# Antibody swaps against an Omnitrophota RNA-binding protein

The target was an RNA-binding protein from unclassified Candidatus Omnitrophota, possibly a single domain of it.

Target sequence: MKIVFMDNIKDVVNQVIEKISIKQPFDQGKIERIWRNVLNEQELKHTSIDGISEGNLSVIVDSPAWLYQMKIKKNRILERMTDELPDIKSIVFRIGKIK

Starting Fv, with heavy (HC) and light (LC) chains each numbered sequentially: VH: EVQLQQSGPGLVKPSQTLSLTCAISGDSISSTLAIWNWIRQSPSRGLEWLGRTFTPSNLGNDYAVSVKSRITINPDTSKNQFSLQLNSVTPEDTAVYYCARLDLLTTGGNYGFGIAVWGQGTMVTVSS VL: QAVVTQPASVSGSPGQSITISCTGTSSDIRYDDISSWYQQHPGKAPKLIIYEGSNRASGISYRFSGSKSGNTASLTISGLQAEDEANYYCSSLDEEISFGGGTKVTVL

The predicted pose of the binder on its target:
């Protein structure tokens, strides 16, 4: 009996933890300030922070050439970001409009 | 379809400058979808990336550390070409040289980069 | 040292599957390494087979598949055919493009 027991309480607790983690103060202002300190003027002009979820920093880039540039610099950028924001685990780039 | 046609001398004396040209057909060197590269291959060292240029671009060029003191890559938009100059060559620079286009590729919504178009290759021998 | 390492040779009989491994020398798994695979027949330029670990390039047979786990990428050729006999190179795309030493595939 009970071999397909779903632990709904476990699932609810995990969902609450994820929501709390999302609501934890990823200070958008602090992240953007550090982003501005890590990048040069041209990189800033062609990128925009889209958001952060579960330590994954989402960044919009406005062209394929800038996507390539940011992708090849990702490891250095992430290393410098994590110096001040140790909870950032990764950066994901996608093409879109810069706000 | 994009094609790359290489030209340049196949024999260069030590201490001289190696110069190769890559002519582009089927696309513009100013394509925002492409990054233009030089790669060489020798039997003893295999495939070796040398450098790239971004066009149209204020991004400049990137060069492999192993050659960056001797290499120049120049785009020429009026001729739809890009060139390689490698100064002060030695016999260790003997290789087949390729120009190549790095492309942004998509499959089912996934992004990626790969070198999808290669020139025919130019055998360059550095010998006195 | 090279960024990526691959075996010098792999062989198989027609109709069999073979796998070529490619292992990165970078130890930091937080960073994505781009893994591409190239086929090269003698006297010809390399040909892109796989990009981003598992995406087949345009016109590439479904017999070629790629996968990635940790710092290791794999190229599998199923239904091995005589024309698959070639050298195969893996590549990573960081600040420089790095290539493995090549794997010669022999079809027995």
């Amino acid at each position: 009996m009970k071999i397909v027991f779903m632990d709904n309480i476990k699932d609810v607790v995990n969902q609450v933890i994820e929501k709390i983690s999302i609501k934890q103060p990823f200070d958008q202002g602090k992240i953007e300030r550090i982003w501005r300190n890590v990048l040069n003027e041209q990189e800033l002009k062609h990128t925009s922070i889209d958001g952060i979820s579960e330590g994954n920093l989402s960044v919009i880039v406005d062209s394929p050439a800038w996507l390539y540039q940011m992708k090849i610099k990702k490891n250095r950028i992430l290393e410098r970001m994590t110096d001040e924001l140790p909870d950032i685990k990764s950066i994901v780039f996608r093409i879109g409009k810069i706000k | 379809e994009v094609q790359l046609q290489q030209s340049g001398p196949g024999l260069v004396k030590p201490s001289q400058t190696l110069s190769l040209t890559c002519a582009i057909s089927g696309d513009s060197i100013s394509s925002t979808l492409a990054i233009w590269n030089w790669i060489r291959q020798s039997p003893s060292r295999g495939l070796e990336w040398l450098g790239r240029t971004f066009t149209p671009s204020n991004l400049g060029n990137d060069y492999a550390v192993s050659v960056k003191s001797r290499i120049t890559i120049n785009p020429d938009t009026s001729k739809n070409q890009f060139s390689l100059q490698l100064n002060s060559v030695t016999p260790e620079d003997t290789a087949v040289y390729y120009c190549a286009r790095l492309d942004l590729l998509t499959t089912g919504g996934n992004y990626g980069f790969g070198i999808a178009v290669w020139g025919q290759g130019t055998m360059v021998t550095v010998s006195s | 040292q090279a960024v990526v390492t691959q075996p010098a040779s792999v062989s198989g009989s027609p109709g069999q599957s073979i796998t070529i491994s490619c292992t990165g020398t970078s130890s930091d798994i937080r960073y994505d390494d781009i893994s591409s695979w190239y086929q090269q027949h003698p006297g010809k330029a390399p040909k892109l087979i796989i990009y981003e670990g598992s995406n087949r390039a345009s016109g590439i047979s479904y017999r070629f598949s790629g996968s990635k786990s940790g710092n290791t990428a794999s190229l599998t050729i199923s239904g091995l055919q005589a024309e698959d006999e070639a050298n195969y190179y893996c590549s990573s795309l960081d600040e420089e493009i790095s290539f493995g030493g090549g794997t010669k595939v022999t079809v027995l």

All structures and changes in binding reported here were computed, not measured.

## HC p.Asn58Gln and LC p.Tyr31Gln

These swaps had no appreciable consequence for predicted complex formation. In CDR-H2, HC Asn58 had hydrogen-bonded to target Gln42, whereas the longer glutamine only grazed Gln42 and His46. In CDR-L1, position 31 lost its packing on target Asn75 and Leu78, although LC Arg30 picked up Asn75. Neither original contact seemed essential, and the starting design remained the incumbent.

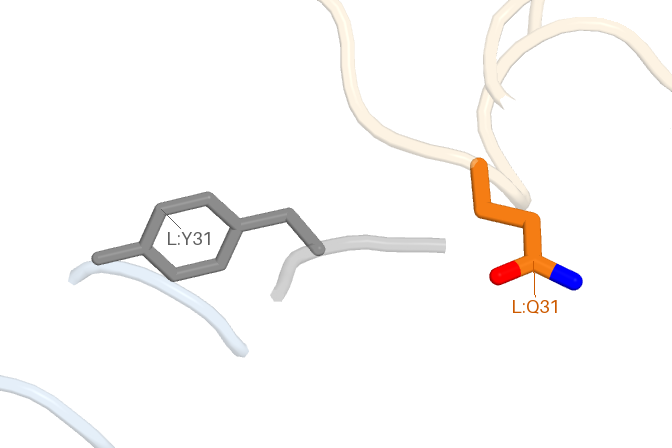
LC p.Tyr31Gln, with the old binder laid onto the new pose and no target residue near enough to draw; close-ups show old side chains in gray, new ones in orange and target residues in blue. Here and below, any dashes link polar atoms that lie close in one sampled model; the text goes by what most predictions agree on, which may be fewer bonds.

## LC p.Tyr31Pro and LC p.Leu93Phe

Introduced into the incumbent, this pair was about neutral for modelled binding. LC Pro31 made no lasting contact. In CDR-L3, LC Phe93 kept the leucine's packing on target Tyr68 and Ile72 and also reached Lys71. That extra reach brought no net benefit, and neither swap was kept.

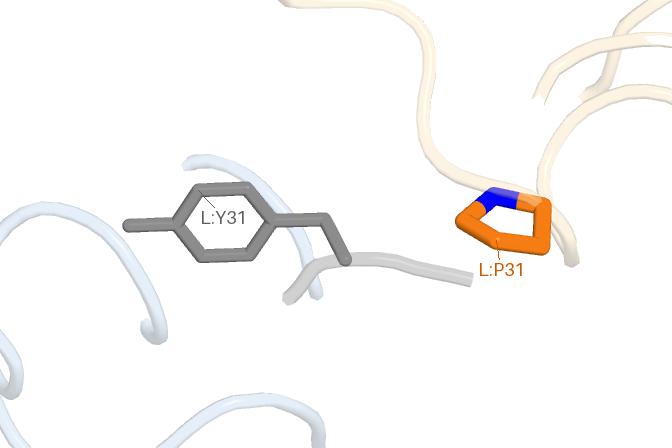
LC p.Tyr31Pro, with the old binder overlaid on the new pose and no target residue close enough to show.

## HC p.Phe113Tyr and LC p.Leu93Val

Given these swaps, the model expected improved binding. In CDR-H3, HC Tyr113 preserved the packing on target Leu67, Tyr68 and Lys71 and added a hydrogen bond to the Pro64 backbone. The smaller LC Val93 only brushed Tyr68 and Ile72. Nearby, LC Asp33 gained a salt bridge to target Lys74, and LC Glu95 a backbone-to-backbone hydrogen bond with Ile72. This mutant became the incumbent, though it could not show which swap had helped.

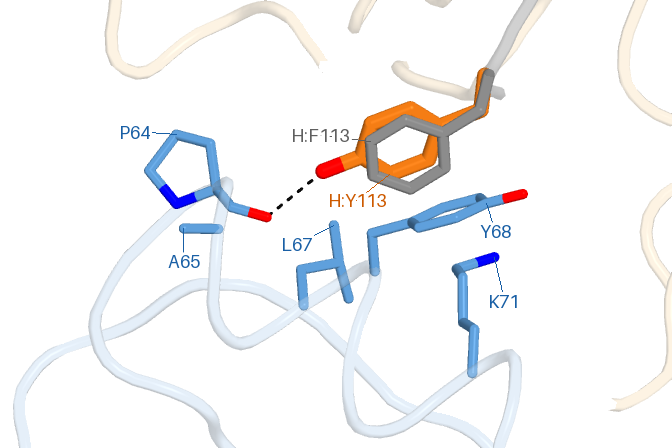
HC p.Phe113Tyr beside target Pro64, Ala65, Leu67, Tyr68 and Lys71.

## HC p.Tyr113Phe

This reversion enhanced predicted affinity and was carried forward. Removing the hydroxyl broke the bond to target Pro64 but left the ring's packing intact. A sheltered hydroxyl must shed water, and this bond may not have repaid that cost.

The incumbent now differed from the start only by LC p.Leu93Val, which isolated that swap as beneficial. A shorter side chain may have let the light chain settle better against the target helix.

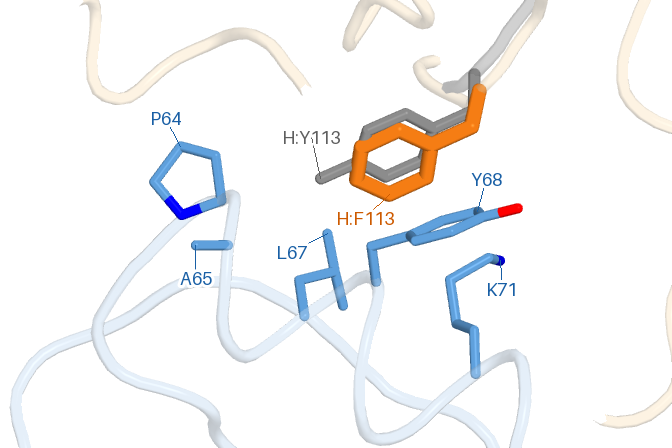
HC p.Tyr113Phe beside target Pro64, Ala65, Leu67, Tyr68 and Lys71.

## HC p.Leu33Phe and HC p.Phe54Tyr

As far as computed binding went, this pair was beneficial. In CDR-H1, HC Phe33 extended the leucine's contact from target Pro64 to Ala65, small residues that a flat ring can cover. In CDR-H2, HC Tyr54 stayed against Tyr68 and hydrogen-bonded to the Gln69 side chain. Both entered the incumbent, with their separate contributions unresolved.

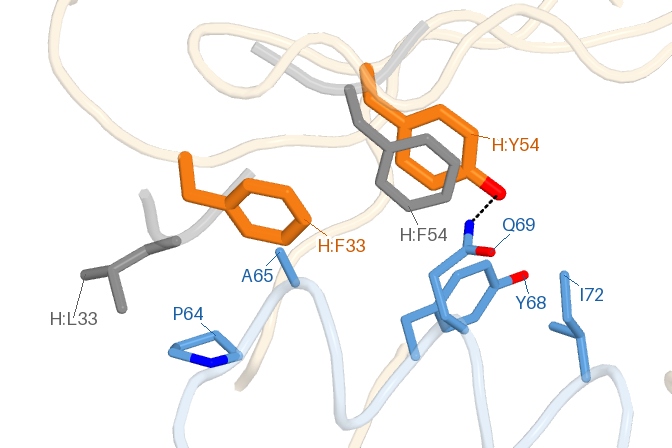
HC p.Phe54Tyr and HC p.Leu33Phe with target Pro64, Ala65, Tyr68, Gln69 and Ile72.

## HC p.Tyr111Ile and LC p.Val93Ile

This mutant was classified as affinity-reducing in the prediction and was dropped. HC Tyr111 in CDR-H3 had packed on target Leu67 and hydrogen-bonded to the backbone of the strand residue Ile95; isoleucine did neither. LC Ile93 lay against Tyr68 instead of Ile72, while LC Asp94 and LC Glu95 lost packing on Asn75 and Lys73. Either the missing ring or a displaced CDR-L3 could have been responsible.

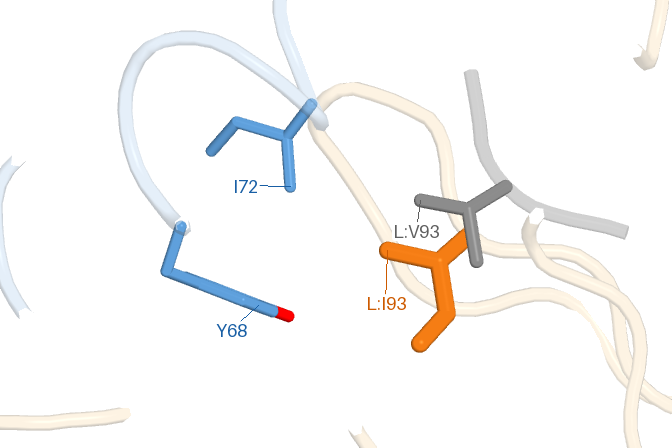
LC p.Val93Ile with target Tyr68 and Ile72.

## LC p.Tyr31Asn

The swap made no real difference to predicted complex formation and was not kept. LC Tyr31 had no persistent target contact in this incumbent, nor did asparagine, so there was probably little to lose. LC Asp33 gained a hydrogen bond to target Asn75, while LC Ile34 lost its packing on Lys71.

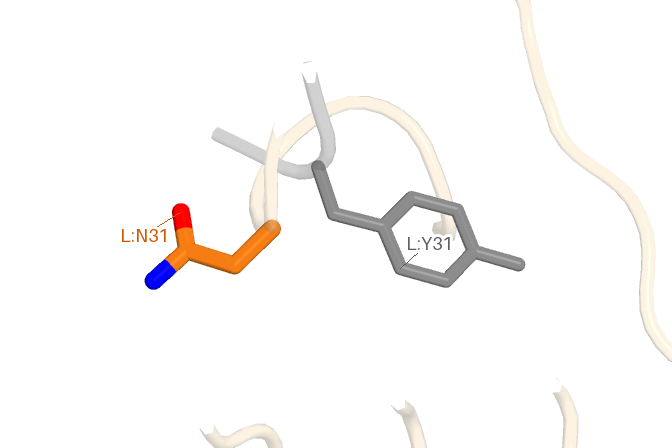
LC p.Tyr31Asn, with no target residue near enough to draw.

## LC p.Ile97Val

Introduced into CDR-L3, this swap was a neutral change for modelled binding. Both side chains merely skimmed target Tyr68, so the missing methylene presumably mattered little. The incumbent stood.

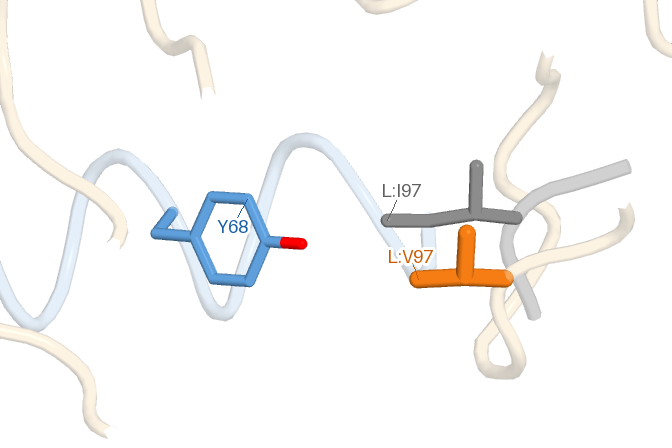
LC p.Ile97Val next to target Tyr68.

## HC p.Ile35Tyr

Given this swap, the model expected greatly diminished binding, and it was discarded. Like isoleucine, HC Tyr35 in CDR-H1 packed on target Tyr68, and it added hydrogen bonds to Gln69 and the Ala65 backbone. However, HC Tyr54 lost its Tyr68 packing and Gln69 bond, and HC Phe33 lost Ala65. The bulky ring apparently made its contacts by crowding out its neighbours.

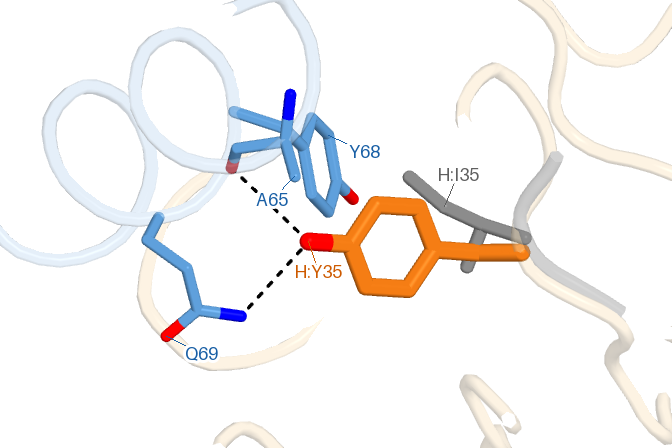
HC p.Ile35Tyr with target Ala65, Tyr68 and Gln69.

## HC p.Leu59Ala and LC p.Arg30Thr

These substitutions reduced predicted affinity and were not kept. HC Leu59 in CDR-H2 had covered target Ala65 and Gln69, whereas alanine only grazed Trp66. LC Thr30 lost the arginine's packing on Leu78. The contacts of HC Phe33 with Ala65 and HC Tyr111 with Leu67 also vanished, as did the bond from HC Tyr54 to Gln69. That pattern suggested the leucine supported the surrounding interface, but it was not tested alone.

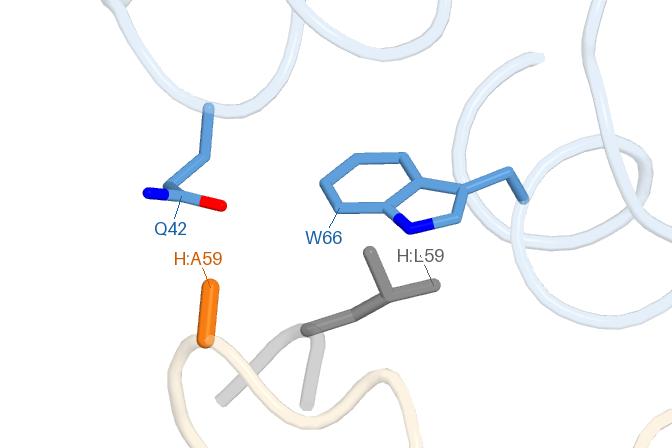
HC p.Leu59Ala with target Gln42 and Trp66, the old binder laid onto the new pose.

## HC p.Arg52Pro and LC p.Glu95Gln

For computed binding, this pair was severely detrimental, and the incumbent stayed. HC Arg52 in CDR-H2 had packed on target Tyr68; proline made no lasting contact and may have strained the backbone. LC Gln95 kept the backbone bond to Ile72 but, being uncharged, replaced the Arg76 salt bridge with simple packing. The binding pose shifted, and the damage could not be assigned to either swap.

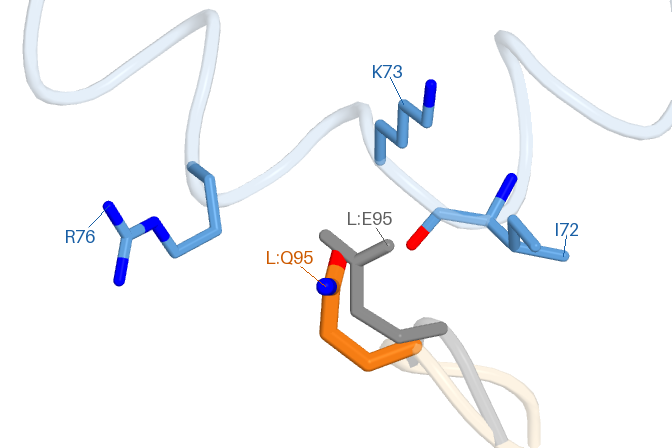
LC p.Glu95Gln with target Ile72, Lys73 and Arg76, the old binder laid onto the new pose.

## HC p.Leu104Phe and LC p.Val93Thr

This mutant was classified as affinity-neutral in the prediction. In CDR-H3, HC Phe104 retained the leucine's contact with target Pro64 and also reached Ile95. LC Thr93, shaped much like valine, still packed on Ile72, hinting that size mattered more there than strict hydrophobicity. Neither was carried forward.

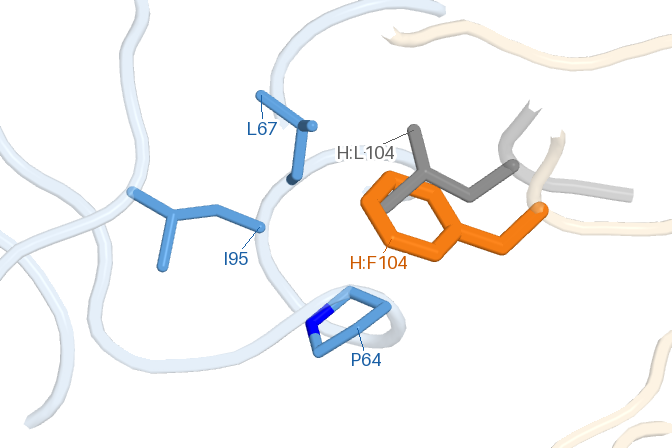
HC p.Leu104Phe with target Pro64, Leu67 and Ile95.

## HC p.Tyr54Phe and LC p.Arg30Glu

The pair left predicted complex formation about where it was and was not adopted. HC Phe54 packed on target Tyr68 and Gln69 without the hydrogen bond. LC Glu30 gave up Leu78 and only brushed Asn75. Unless the swaps offset each other, neither the hydroxyl nor the arginine was important, which pointed tentatively to HC Phe33 and HC Leu59 in the earlier paired results.

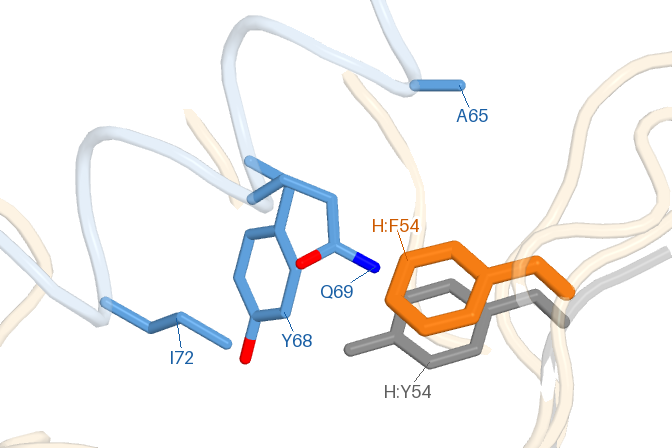
HC p.Tyr54Phe with target Ala65, Tyr68, Gln69 and Ile72.

## LC p.Ile34Leu

Introduced into CDR-L1, this swap was an improvement for modelled binding and gave a new incumbent. Isoleucine had packed only on target Lys71, while leucine spanned Tyr68, Lys71 and Ile72. Branching farther from the backbone probably let the same volume fit this helix face better. HC Phe113 also reached Pro64, and LC Tyr31 packed on Leu78 and made a backbone hydrogen bond to Lys74. HC Tyr111 lost Leu67, and LC Glu95 lost Lys73.

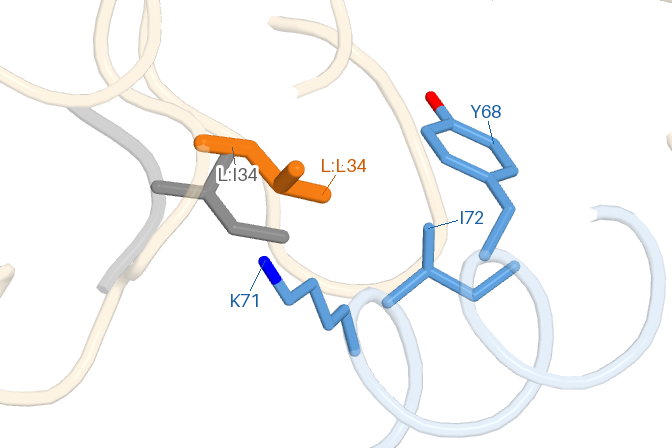
LC p.Ile34Leu with target Tyr68, Lys71 and Ile72.

## HC p.Ser57Tyr and HC p.Tyr111Phe

Given these swaps, the model expected essentially unaltered binding, and the incumbent was retained. In CDR-H2, HC Tyr57 packed on target Ala65, which serine had hardly reached. HC Phe111 lost the bond to the Ile95 backbone, and HC Tyr54 came off Tyr68. Gains and losses may have cancelled, or each may have been minor.

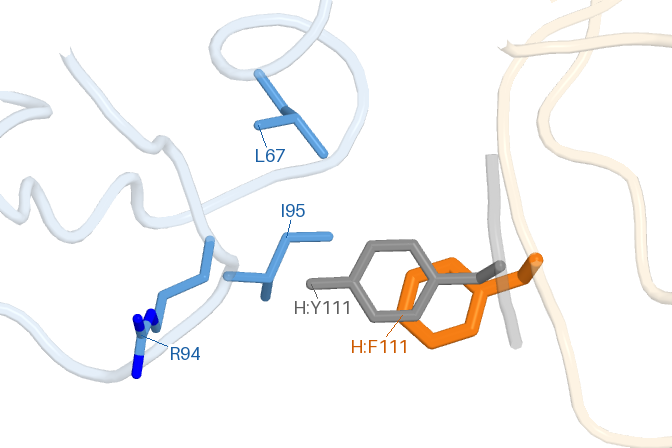
HC p.Tyr111Phe with target Leu67, Arg94 and Ile95.

## The resulting design

The best design carried HC p.Leu33Phe, HC p.Phe54Tyr, LC p.Ile34Leu and LC p.Leu93Val. Its predicted binding was far better than that of the starting Fv, and its interface was modelled with confidence.

Sequence: VH: EVQLQQSGPGLVKPSQTLSLTCAISGDSISSTFAIWNWIRQSPSRGLEWLGRTYTPSNLGNDYAVSVKSRITINPDTSKNQFSLQLNSVTPEDTAVYYCARLDLLTTGGNYGFGIAVWGQGTMVTVSS VL: QAVVTQPASVSGSPGQSITISCTGTSSDIRYDDLSSWYQQHPGKAPKLIIYEGSNRASGISYRFSGSKSGNTASLTISGLQAEDEANYYCSSVDEEISFGGGTKVTVL

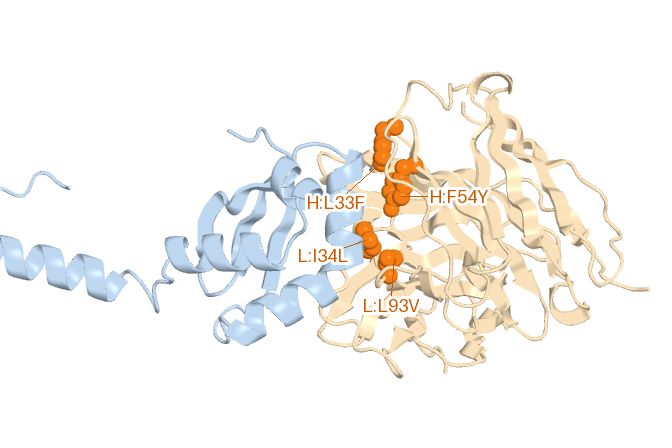
The whole final complex, with the target pale blue, the binder pale orange and side chains that differ from the start as orange spheres.

## What this target wanted from a binder

The predictions favored close, largely nonpolar packing along the target's helical stretch from Pro64 to Ile72. Target Tyr68 was the hub, surrounded by HC Ile35, Arg52, Tyr54, Leu102 and Phe113 and by LC Leu34. The clearest preferences were a compact side chain at HC 35, phenylalanine over tyrosine at HC 113, leucine over isoleucine at LC 34, and valine over leucine at LC 93. Paired swaps gave weaker support for a ring at HC 33 and leucine at HC 59 over target Ala65. Either ring served at HC 54.

Around this core, the favored design matched target Lys71, Lys74 and Arg76 with the acidic LC Glu52, Asp33 and Glu95, respectively, though no salt bridge was tested alone. LC 30, 31 and 97 appeared tolerant.

The predictions argued against bulk at HC 35, and against combining proline at HC 52 with loss of charge at LC 95. Replacing the HC 111 ring with isoleucine while enlarging LC 93 was also disfavored. Extra hydrogen bonds were an unreliable guide: at both HC 35 and HC 113, the nonpolar residue was predicted to bind better than the tyrosine that made them.